Interviewer: We start with a 94-residue minibinder against the [ribosomal protein bS18]-alanine N-acetyltransferase from Cellvibrionales.

Target sequence: MNLDHVSIRPMSLIDINEVSYIEKIATPYPWRKEQFTDSHKKHTCLIMAIGSSIIGYVIYNTVVDDAEVINIAIHPEYQHNGYGRYLLEYLISILPKSTKRFFLEVRVTNTNAIYLYEDIGFVAICERKNYYCSASKTEDAILMALEL

Starting design: SKAFSPIARRFVEKARAARNDGEFGALAEELVDYTEAAQERSAELLFEKGDAFNFWLALKQLREAVGGSEEKAEALSTLRRIFLKVALEWNASQ

The two are predicted to dock like this:
């Protein structure tokens, strides 16, 4: 992983078209563009870029001493290069010091993401059948948690 | 799920139906009191097959409904802390 020229910054409304494109190619259960617009109002949204090109993003929320990932993705051409770990570790480093618990949900077949989360210290808590849905398919989810 | 415990189902249904501060506050206090008083039995009653994730989803839905109330946000965070503790203990016992 080359960190030269990597930056993490707040997502702006003008980023949403590019973020939505990455979403569509990064997951079989993509958000609609309106979901990004809604999260931009309600949650904290960060992008990771190389130069002017967005290569990943994370949307998260914090309440009192809890944090949760709402959505996270890395552009497929940049996956398996350590950028997902970098983005998630960066997020953990900037959480309020009072944060005690960090939650996320992940598709059961996303084995690379699950390995990454376990390596960071997340533990699988429970599963939900058919949590992710699209017009033609469904997939189970795993809830994972990290104590901070 | 058919394996949904009666107590977990009740809390999930009430959580989904709660639309105002009074209903949410009463539910949060009831659940905190119940789980703290019932320790190991709470794990058995709340985290049977499938119930844990549905309970987690209900807590997420309550967060969406809470608005800006600091007291309710703290109650919800307490419920998530208890949920995680019980879930980890349950998983370790399996």
């Amino acid at each position: 992983m080359n960190l030269d020229h990597v930056s993490i910054r707040p997502m702006s409304l003008i980023d949403i078209n590019e973020v939505s494109y990455i979403e569509k190619i990064a997951t079989p259960y993509p958000w609609r563009k309106e979901q990004f617009t809604d999260s931009h109002k309600k949650h904290t949204c960060l992008i990771m870029a190389i130069g002017s090109s967005i290569i990943g993003y994370v949307i998260y929320n914090t309440v009192v001493d809890d944090a949760e990932v709402i959505n996270i993705a890395i552009h497929p051409e940049y996956q398996h290069n350590g950028y997902g770990r970098y983005l998630l570790e960066y997020l953990i480093s900037i959480l309020p010091k009072s944060t005690k618990r960090f939650f996320l949900e992940v598709r059961v077949t996303n084995t690379n993401a699950i390995y990454l989360y376990e390596d960071i210290g997340f533990v699988a808590i429970c599963e939900r059948k058919n949590y992710y849905c699209s017009a033609s398919k469904t997939e189970d989810a795993i809830l994972m948690a990290l104590e901070l | 799920s058919k394996a949904f415990s009666p107590i977990a189902r009740r809390f999930v249904e009430k959580a989904r139906a709660a639309r105002n501060d009074g209903e949410f506050g009463a539910l949060a206090e009831e659940l905190v009191d119940y789980t703290e008083a019932a320790q190991e039995r709470s794990a058995e009653l709340l985290f049977e097959k499938g119930d844990a994730f549905n309970f987690w989803l209900a807590l997420k839905q309550l967060r969406e409904a809470v608005g800006g109330s600091e007291e309710k946000a703290e109650a919800l965070s307490t419920l998530r802390r208890i949920f995680l503790k019980v879930a980890l203990e349950w998983n370790a016992s399996q």

How does it sit?

Designer: Every structure and outcome here is a computational prediction, not a measurement. The binder lays helices 4 and 5 across a surface made mostly of strands. From helix 4, Phe53 and Trp56 pack around target Leu143, while Lys60 pairs with target Glu105. From helix 5, Phe83 and Leu84 cover target Ile125, and Ser77 and Arg80 meet an acidic stretch around target Asp66.

Interviewer: Each candidate mutates the binder and is compared with the working design, the best so far. What does Asn54Leu do?

Designer: It is computed to be unfavorable. Asn54, on helix 4, donates or accepts a hydrogen bond with target Arg128, which a leucine side chain cannot do. That bond may help steady the starting design, but the candidate has no reliable pose in which to check.

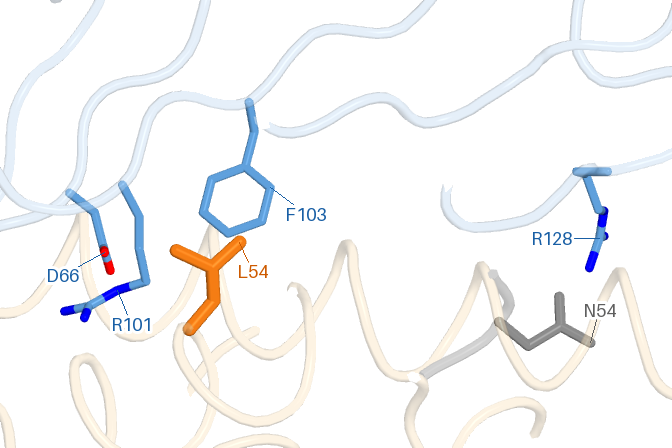
Asn54Leu overlaid on the earlier pose, with the old side chain gray, the new one orange, and target residues including Arg128 blue. These views use one predicted model apiece and draw its polar contacts as dashes; the description keeps to bonds found in a majority of the models.

Interviewer: What about Leu84Arg?

Designer: That is a predicted loss. Leu84 nestles among target Phe103, Ile125 and Ala145, and against Arg101 and Glu147. The mutant's placement is uncertain, but a long, charged side chain probably fits poorly on this largely nonpolar patch.

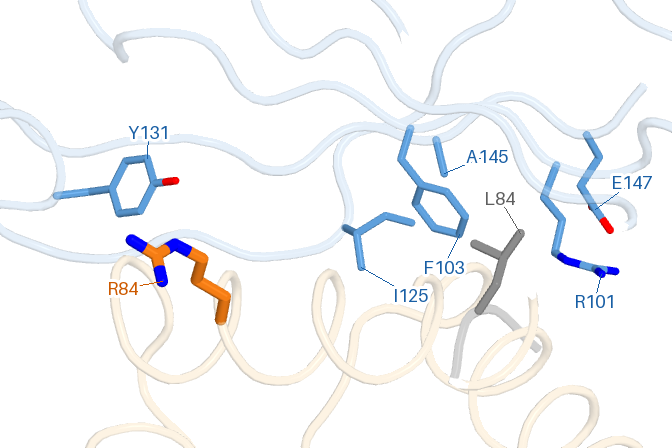
Leu84Arg overlaid on the earlier pose, with target Arg101, Phe103, Ile125 and Ala145.

Interviewer: And Phe53His?

Designer: The mutation is computed to be unfavorable, and no convincing binding mode emerges. Phe53 packs broadly against the target, including Cys126, Arg128, Tyr131, Ala141 and Leu143. Histidine keeps a ring, but a smaller, more polar one that likely fills this site less well.

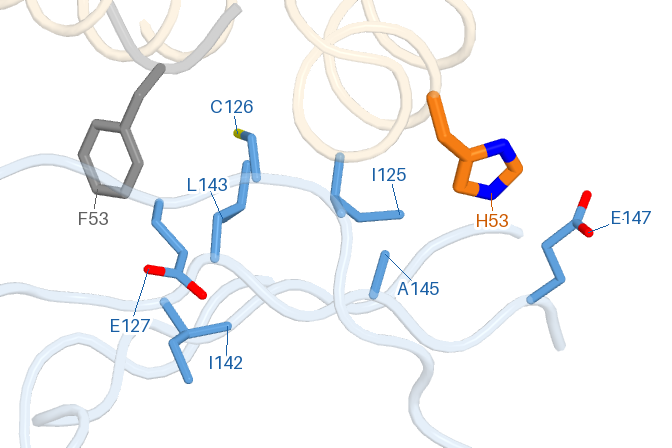
Phe53His overlaid on the earlier pose, with target Cys126, Glu127 and Leu143.

Interviewer: How does Lys60Glu/Ala73Tyr fare?

Designer: The pair gives a predicted loss, with an unresolved pose. Glutamate would replace the salt bridge to target Glu105 with like charges. Ala73, on helix 5, only grazes target Val63 and Val64, and tyrosine adds considerable bulk there. Either mutation could be responsible.

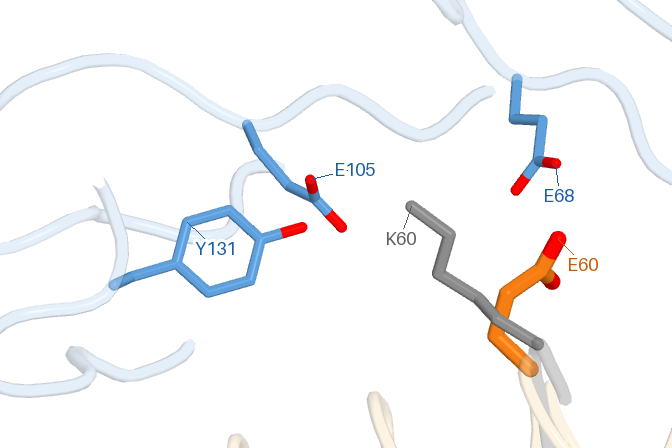
Lys60Glu overlaid on the earlier pose, with target Glu68, Glu105 and Tyr131.

Interviewer: What happens with Leu57Gln/Ala73Glu?

Designer: It is computed to be roughly neutral, so the working design stays. Leu57, on helix 4, rests against target Tyr131, while Ala73 is peripheral. These positions may tolerate polar residues, although the candidate's uncertain placement makes that weak evidence.

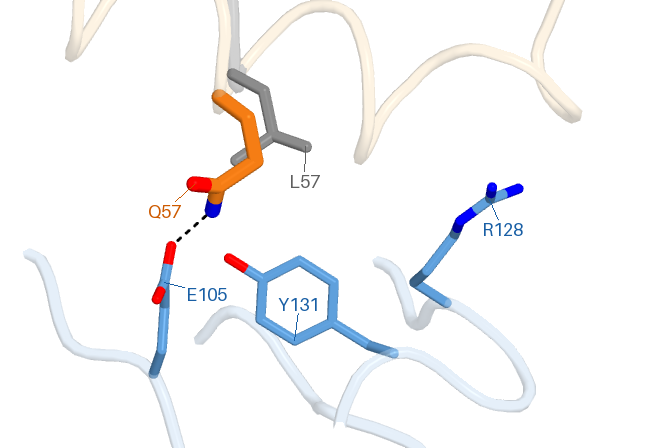
Leu57Gln with target Glu105, Arg128 and Tyr131.

Interviewer: And Phe53Tyr?

Designer: A predicted loss, without a dependable pose. Tyrosine adds just a hydroxyl to the ring that lies against target Tyr131, Ala141 and Leu143. That group needs room and a hydrogen-bond partner, so I infer that the site prefers a plain nonpolar ring.

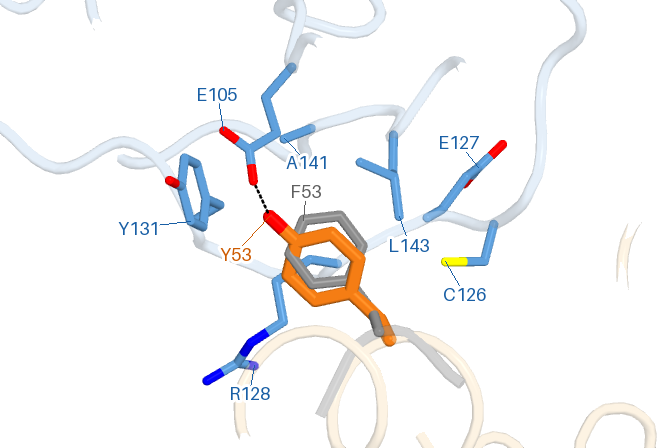
Phe53Tyr with target Glu105, Tyr131, Ala141 and Leu143.

Interviewer: What about Phe53Tyr/Trp56Arg?

Designer: Together they are computed to be unfavorable. Trp56 packs on target Phe103 and Leu143 and hydrogen-bonds to target Glu105. Arginine could offer a hydrogen bond but lacks the broad aromatic face. With no trustworthy pose, and Phe53Tyr already a predicted loss alone, its own effect is unclear.

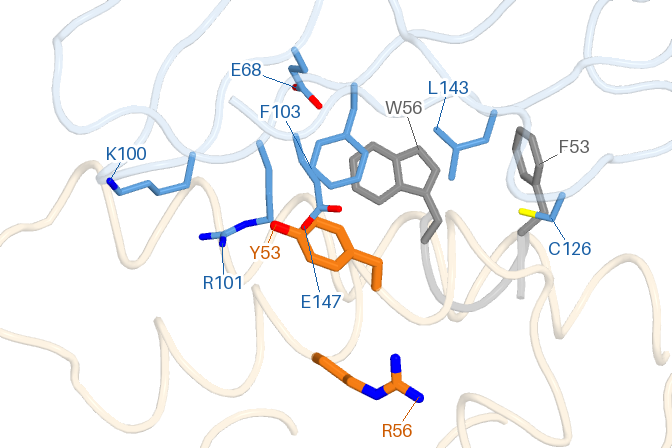
Phe53Tyr/Trp56Arg overlaid on the earlier pose, with target Phe103, Cys126 and Leu143.

Interviewer: Turning to helix 5, what does Ser77Asp do?

Designer: It brings a predicted loss. Ser77 sits against the target's Val64 loop and hydrogen-bonds to target Asp65, Asp66 and Arg101. The new arrangement is uncertain, but aspartate would put extra bulk and a negative charge beside those acids.

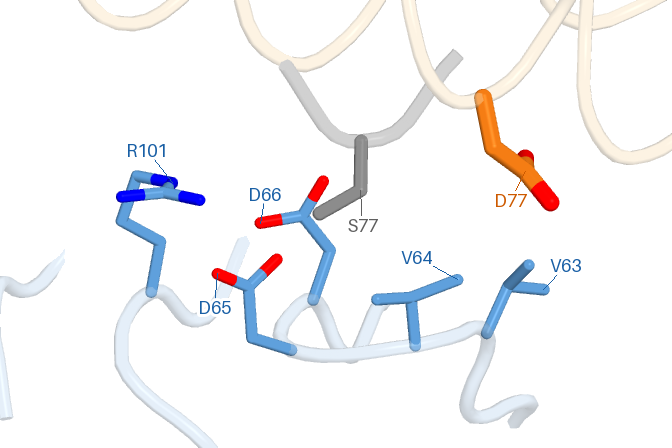
Ser77Asp with target Val64, Asp65, Asp66 and Arg101.

Interviewer: And Ser77Gln?

Designer: Glutamine is also computed to be unfavorable, again without a settled pose. It is uncharged and can form hydrogen bonds, so repulsion cannot explain both results. Serine's short reach probably suits the close approach to the target loop.

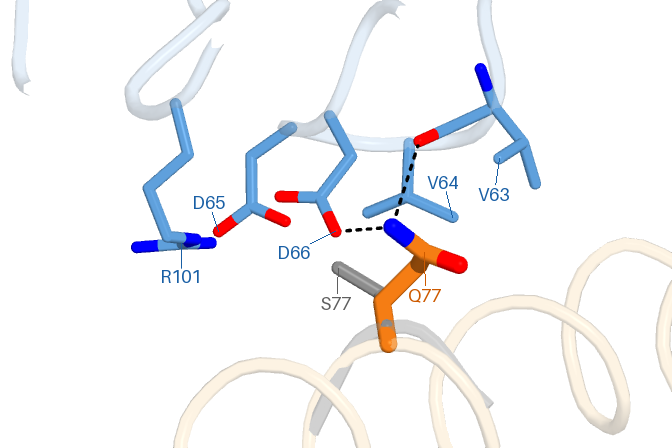
Ser77Gln with target Val64, Asp65, Asp66 and Arg101.

Interviewer: How about Lys60Phe/Leu84Gln?

Designer: The combination is a predicted loss. It removes the positive charge facing target Glu105 and puts a polar amide on the patch around target Phe103 and Ile125. Both are plausible costs, but the candidate has no clear placement and neither mutation is isolated.

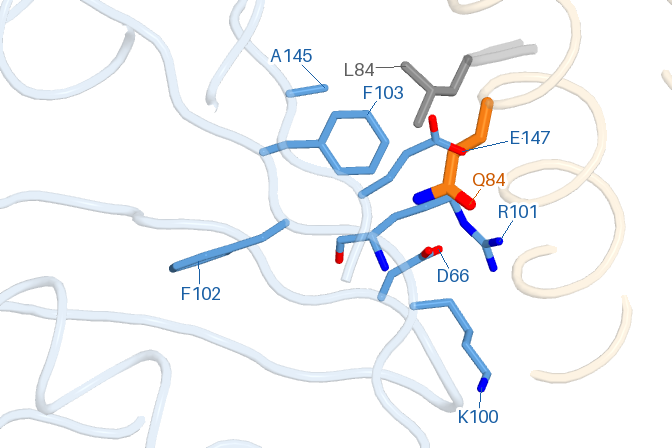
Leu84Gln overlaid on the earlier pose, with target Arg101, Phe103, Ala145 and Glu147.

Interviewer: What does Arg80Ser do?

Designer: It yields a large predicted gain and becomes the working design. Arg80 packed against target Asp66 and formed a salt bridge with target Glu68. Serine gives up that bridge and hydrogen-bonds to Asp66, while binder Ser77 loses its own bond to that aspartate.

Elsewhere, binder Arg63 gains a salt bridge to target Asp66, binder Glu64 hydrogen-bonds to target His43, and binder Arg81 no longer sits near the like-charged target Arg101. My inference is that the smaller side chain lets both helices settle better. A salt bridge can be worth surrendering if its neighbors benefit.

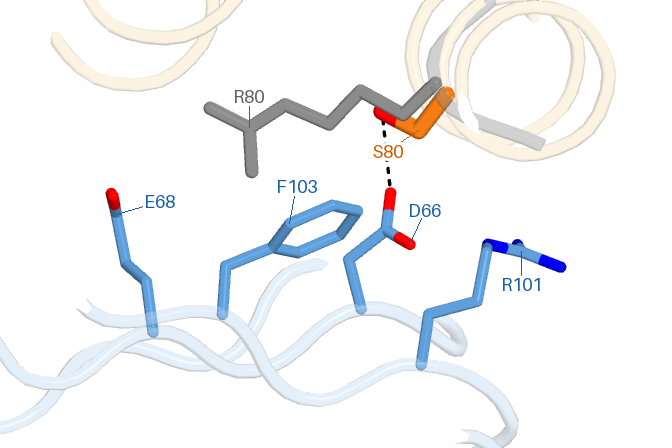
Arg80Ser with target Asp66, Glu68, Arg101 and Phe103.

Interviewer: On that background, what about Phe53Tyr/Lys60Gln?

Designer: This candidate is computed to be unfavorable. Tyr53 gains a hydrogen bond to target Glu105 but loses the packing against target Tyr131 and Ala141. Gln60 trades the salt bridge with Glu105 for a hydrogen bond to target Glu68. The new bonds apparently fail to repay what is lost.

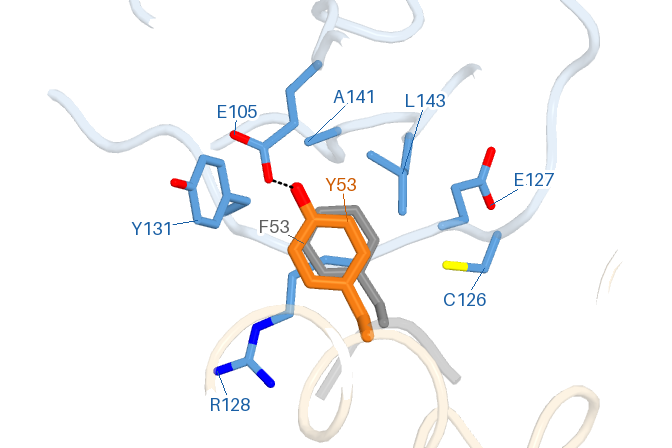
Phe53Tyr with target Glu105, Arg128, Tyr131 and Ala141.

Interviewer: And Ser77Glu/Asn91Ser?

Designer: That comes out as a predicted loss. Glu77 forms a salt bridge with target Arg101, but places its charge near target Asp65, serine's former hydrogen-bond partner. Ser91, further along helix 5, loses asparagine's bond to the backbone of target Ala124. Binder Phe83 and Leu88 add packing, evidently too little to compensate. The result fits a preference for serine at 77, though either mutation may contribute.

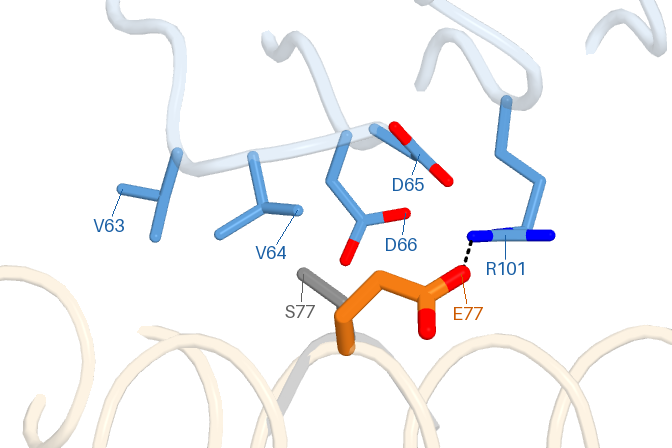
Ser77Glu with target Val64, Asp65 and Arg101.

Interviewer: What does Lys60Gln do alone?

Designer: It is computed to be strongly unfavorable, and the pose becomes unreliable. Glutamine remains polar but cannot form a salt bridge with target Glu105, which suggests the positive charge matters. The contacts don't explain why the predicted loss was milder alongside Phe53Tyr.

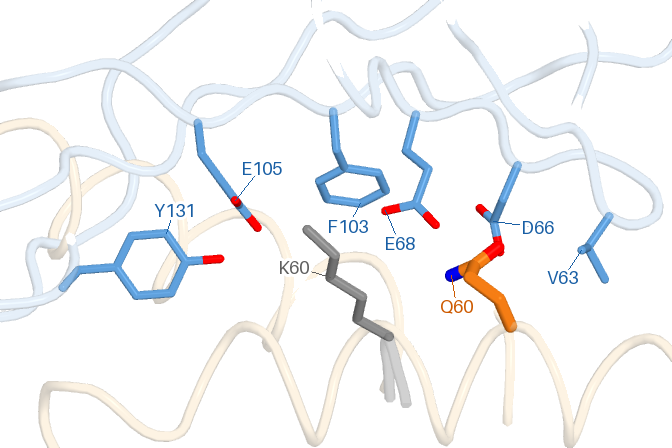
Lys60Gln overlaid on the earlier pose, with target Glu68, Glu105 and Tyr131.

Interviewer: How does Phe47Trp fare?

Designer: There is essentially no predicted gain or loss, and it is not kept. Phe47, on helix 3, only brushes target Ile125, and tryptophan makes no consistent target contact. Binder Trp56 picks up packing on target Glu68, and binder Phe83 on target Phe103, without improving the outcome.

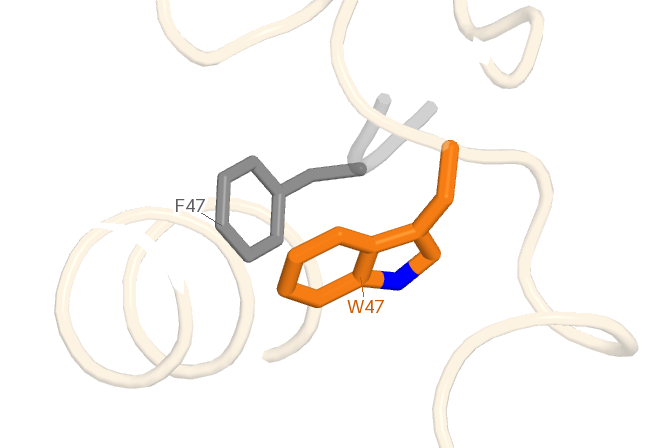
Phe47Trp, with the old binder overlaid on the new pose and no target residue close enough to draw.

Interviewer: What about Ser42Val/Leu88Lys?

Designer: The pair is computed to be strongly favorable, and both mutations enter the working design. Leu88, on helix 5, was packing against target Glu147, and lysine turns that contact into a salt bridge. Position 42, on helix 3, has no lasting target contact before or after, so any effect of valine is presumably indirect.

Binder Trp56 adds packing on target Glu68, binder Leu57 reaches target Arg128, and binder Lys60 hydrogen-bonds to target Tyr131. Binder Asn91 loses its bond to target Ala124. The new charge pair is an appealing explanation, but the credit belongs to both mutations together.

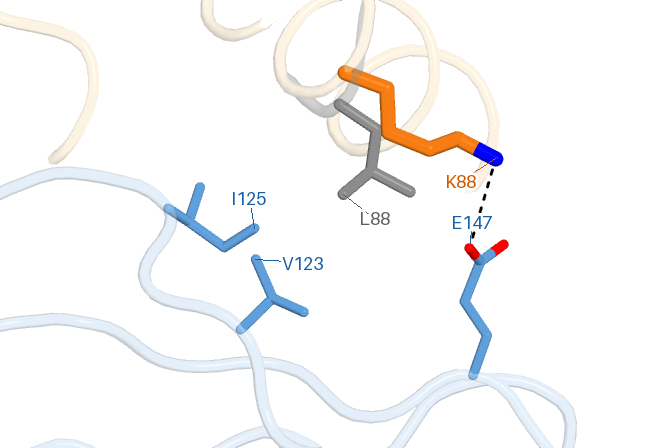
Leu88Lys with target Val123, Ile125 and Glu147.

Interviewer: And Asn54Leu/Arg63Lys?

Designer: It is computed to be about neutral, so neither mutation carries forward. Lys63, on helix 4, preserves arginine's salt bridges to target Asp66 and Glu68. Leu54 loses the hydrogen bond to target Arg128 and hardly reaches it. Binder Leu57 also loses target Tyr131, and binder Glu64 loses target His43.

Asn54Leu alone was a predicted loss in the starting design. Perhaps the revised interface depends less on that bond, or Lys63 offsets the cost.

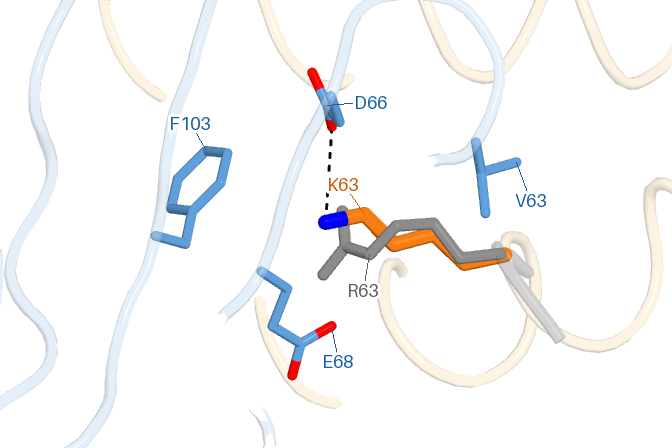
Arg63Lys with target Val63, Asp66 and Glu68.

Interviewer: What happens with Lys60Leu/Phe83Met?

Designer: The result is a predicted loss. Leu60 forfeits the salt bridge to target Glu105 and the hydrogen bond to target Tyr131. Met83 keeps target Leu143 but loses the ring's packing on target Phe103 and Ile125. Binder Trp56, Leu57 and Glu64 shed contacts too. Both mutations thin the interface, so I can't assign the loss to one.

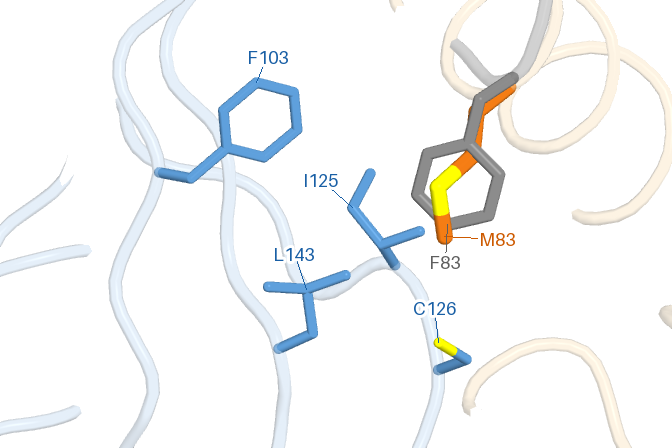
Phe83Met with target Phe103, Ile125 and Leu143.

Interviewer: Which design comes out best overall?

Designer: The one carrying Ser42Val/Arg80Ser/Leu88Lys. It shows a large predicted gain over the start, and its interface is modelled with confidence.

Final design: SKAFSPIARRFVEKARAARNDGEFGALAEELVDYTEAAQERVAELLFEKGDAFNFWLALKQLREAVGGSEEKAEALSTLSRIFLKVAKEWNASQ

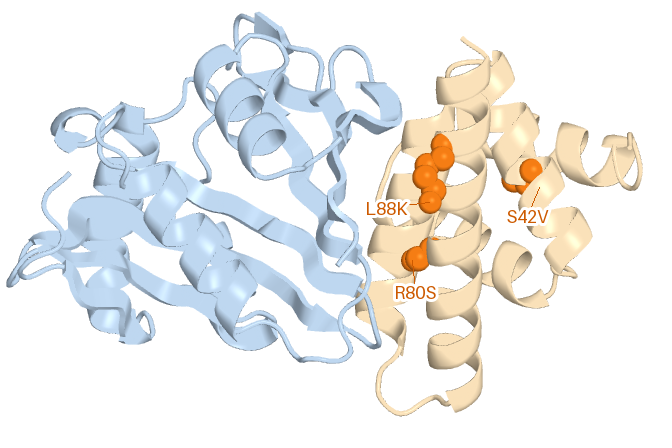
The final complex, with the target pale blue, the binder pale orange, and the Ser42Val/Arg80Ser/Leu88Lys side chains as orange spheres.

Interviewer: So what does this target want from a binder?

Designer: The predictions favor a nonpolar core, with binder Phe53, Trp56, Phe83 and Leu84 covering the target's strands around Phe103, Ile125, Tyr131 and Leu143. The evidence is clearest for phenylalanine at 53 and leucine at 84, since 56 and 83 changed only in pairs.

Around that core, they favor positive charges facing the target's acids: binder Lys60 at Glu105, arginine or lysine at binder position 63 beside Asp66 and Glu68, and binder Lys88 at Glu147, whose predicted gain came together with Ser42Val. Near target Asp65 and Asp66, they favor small serines at binder positions 77 and 80.

They argue against polar rings at 53, a charged side chain at 84, removing the charge at 60, and longer side chains at 77 or 80, even ones that offer a salt bridge.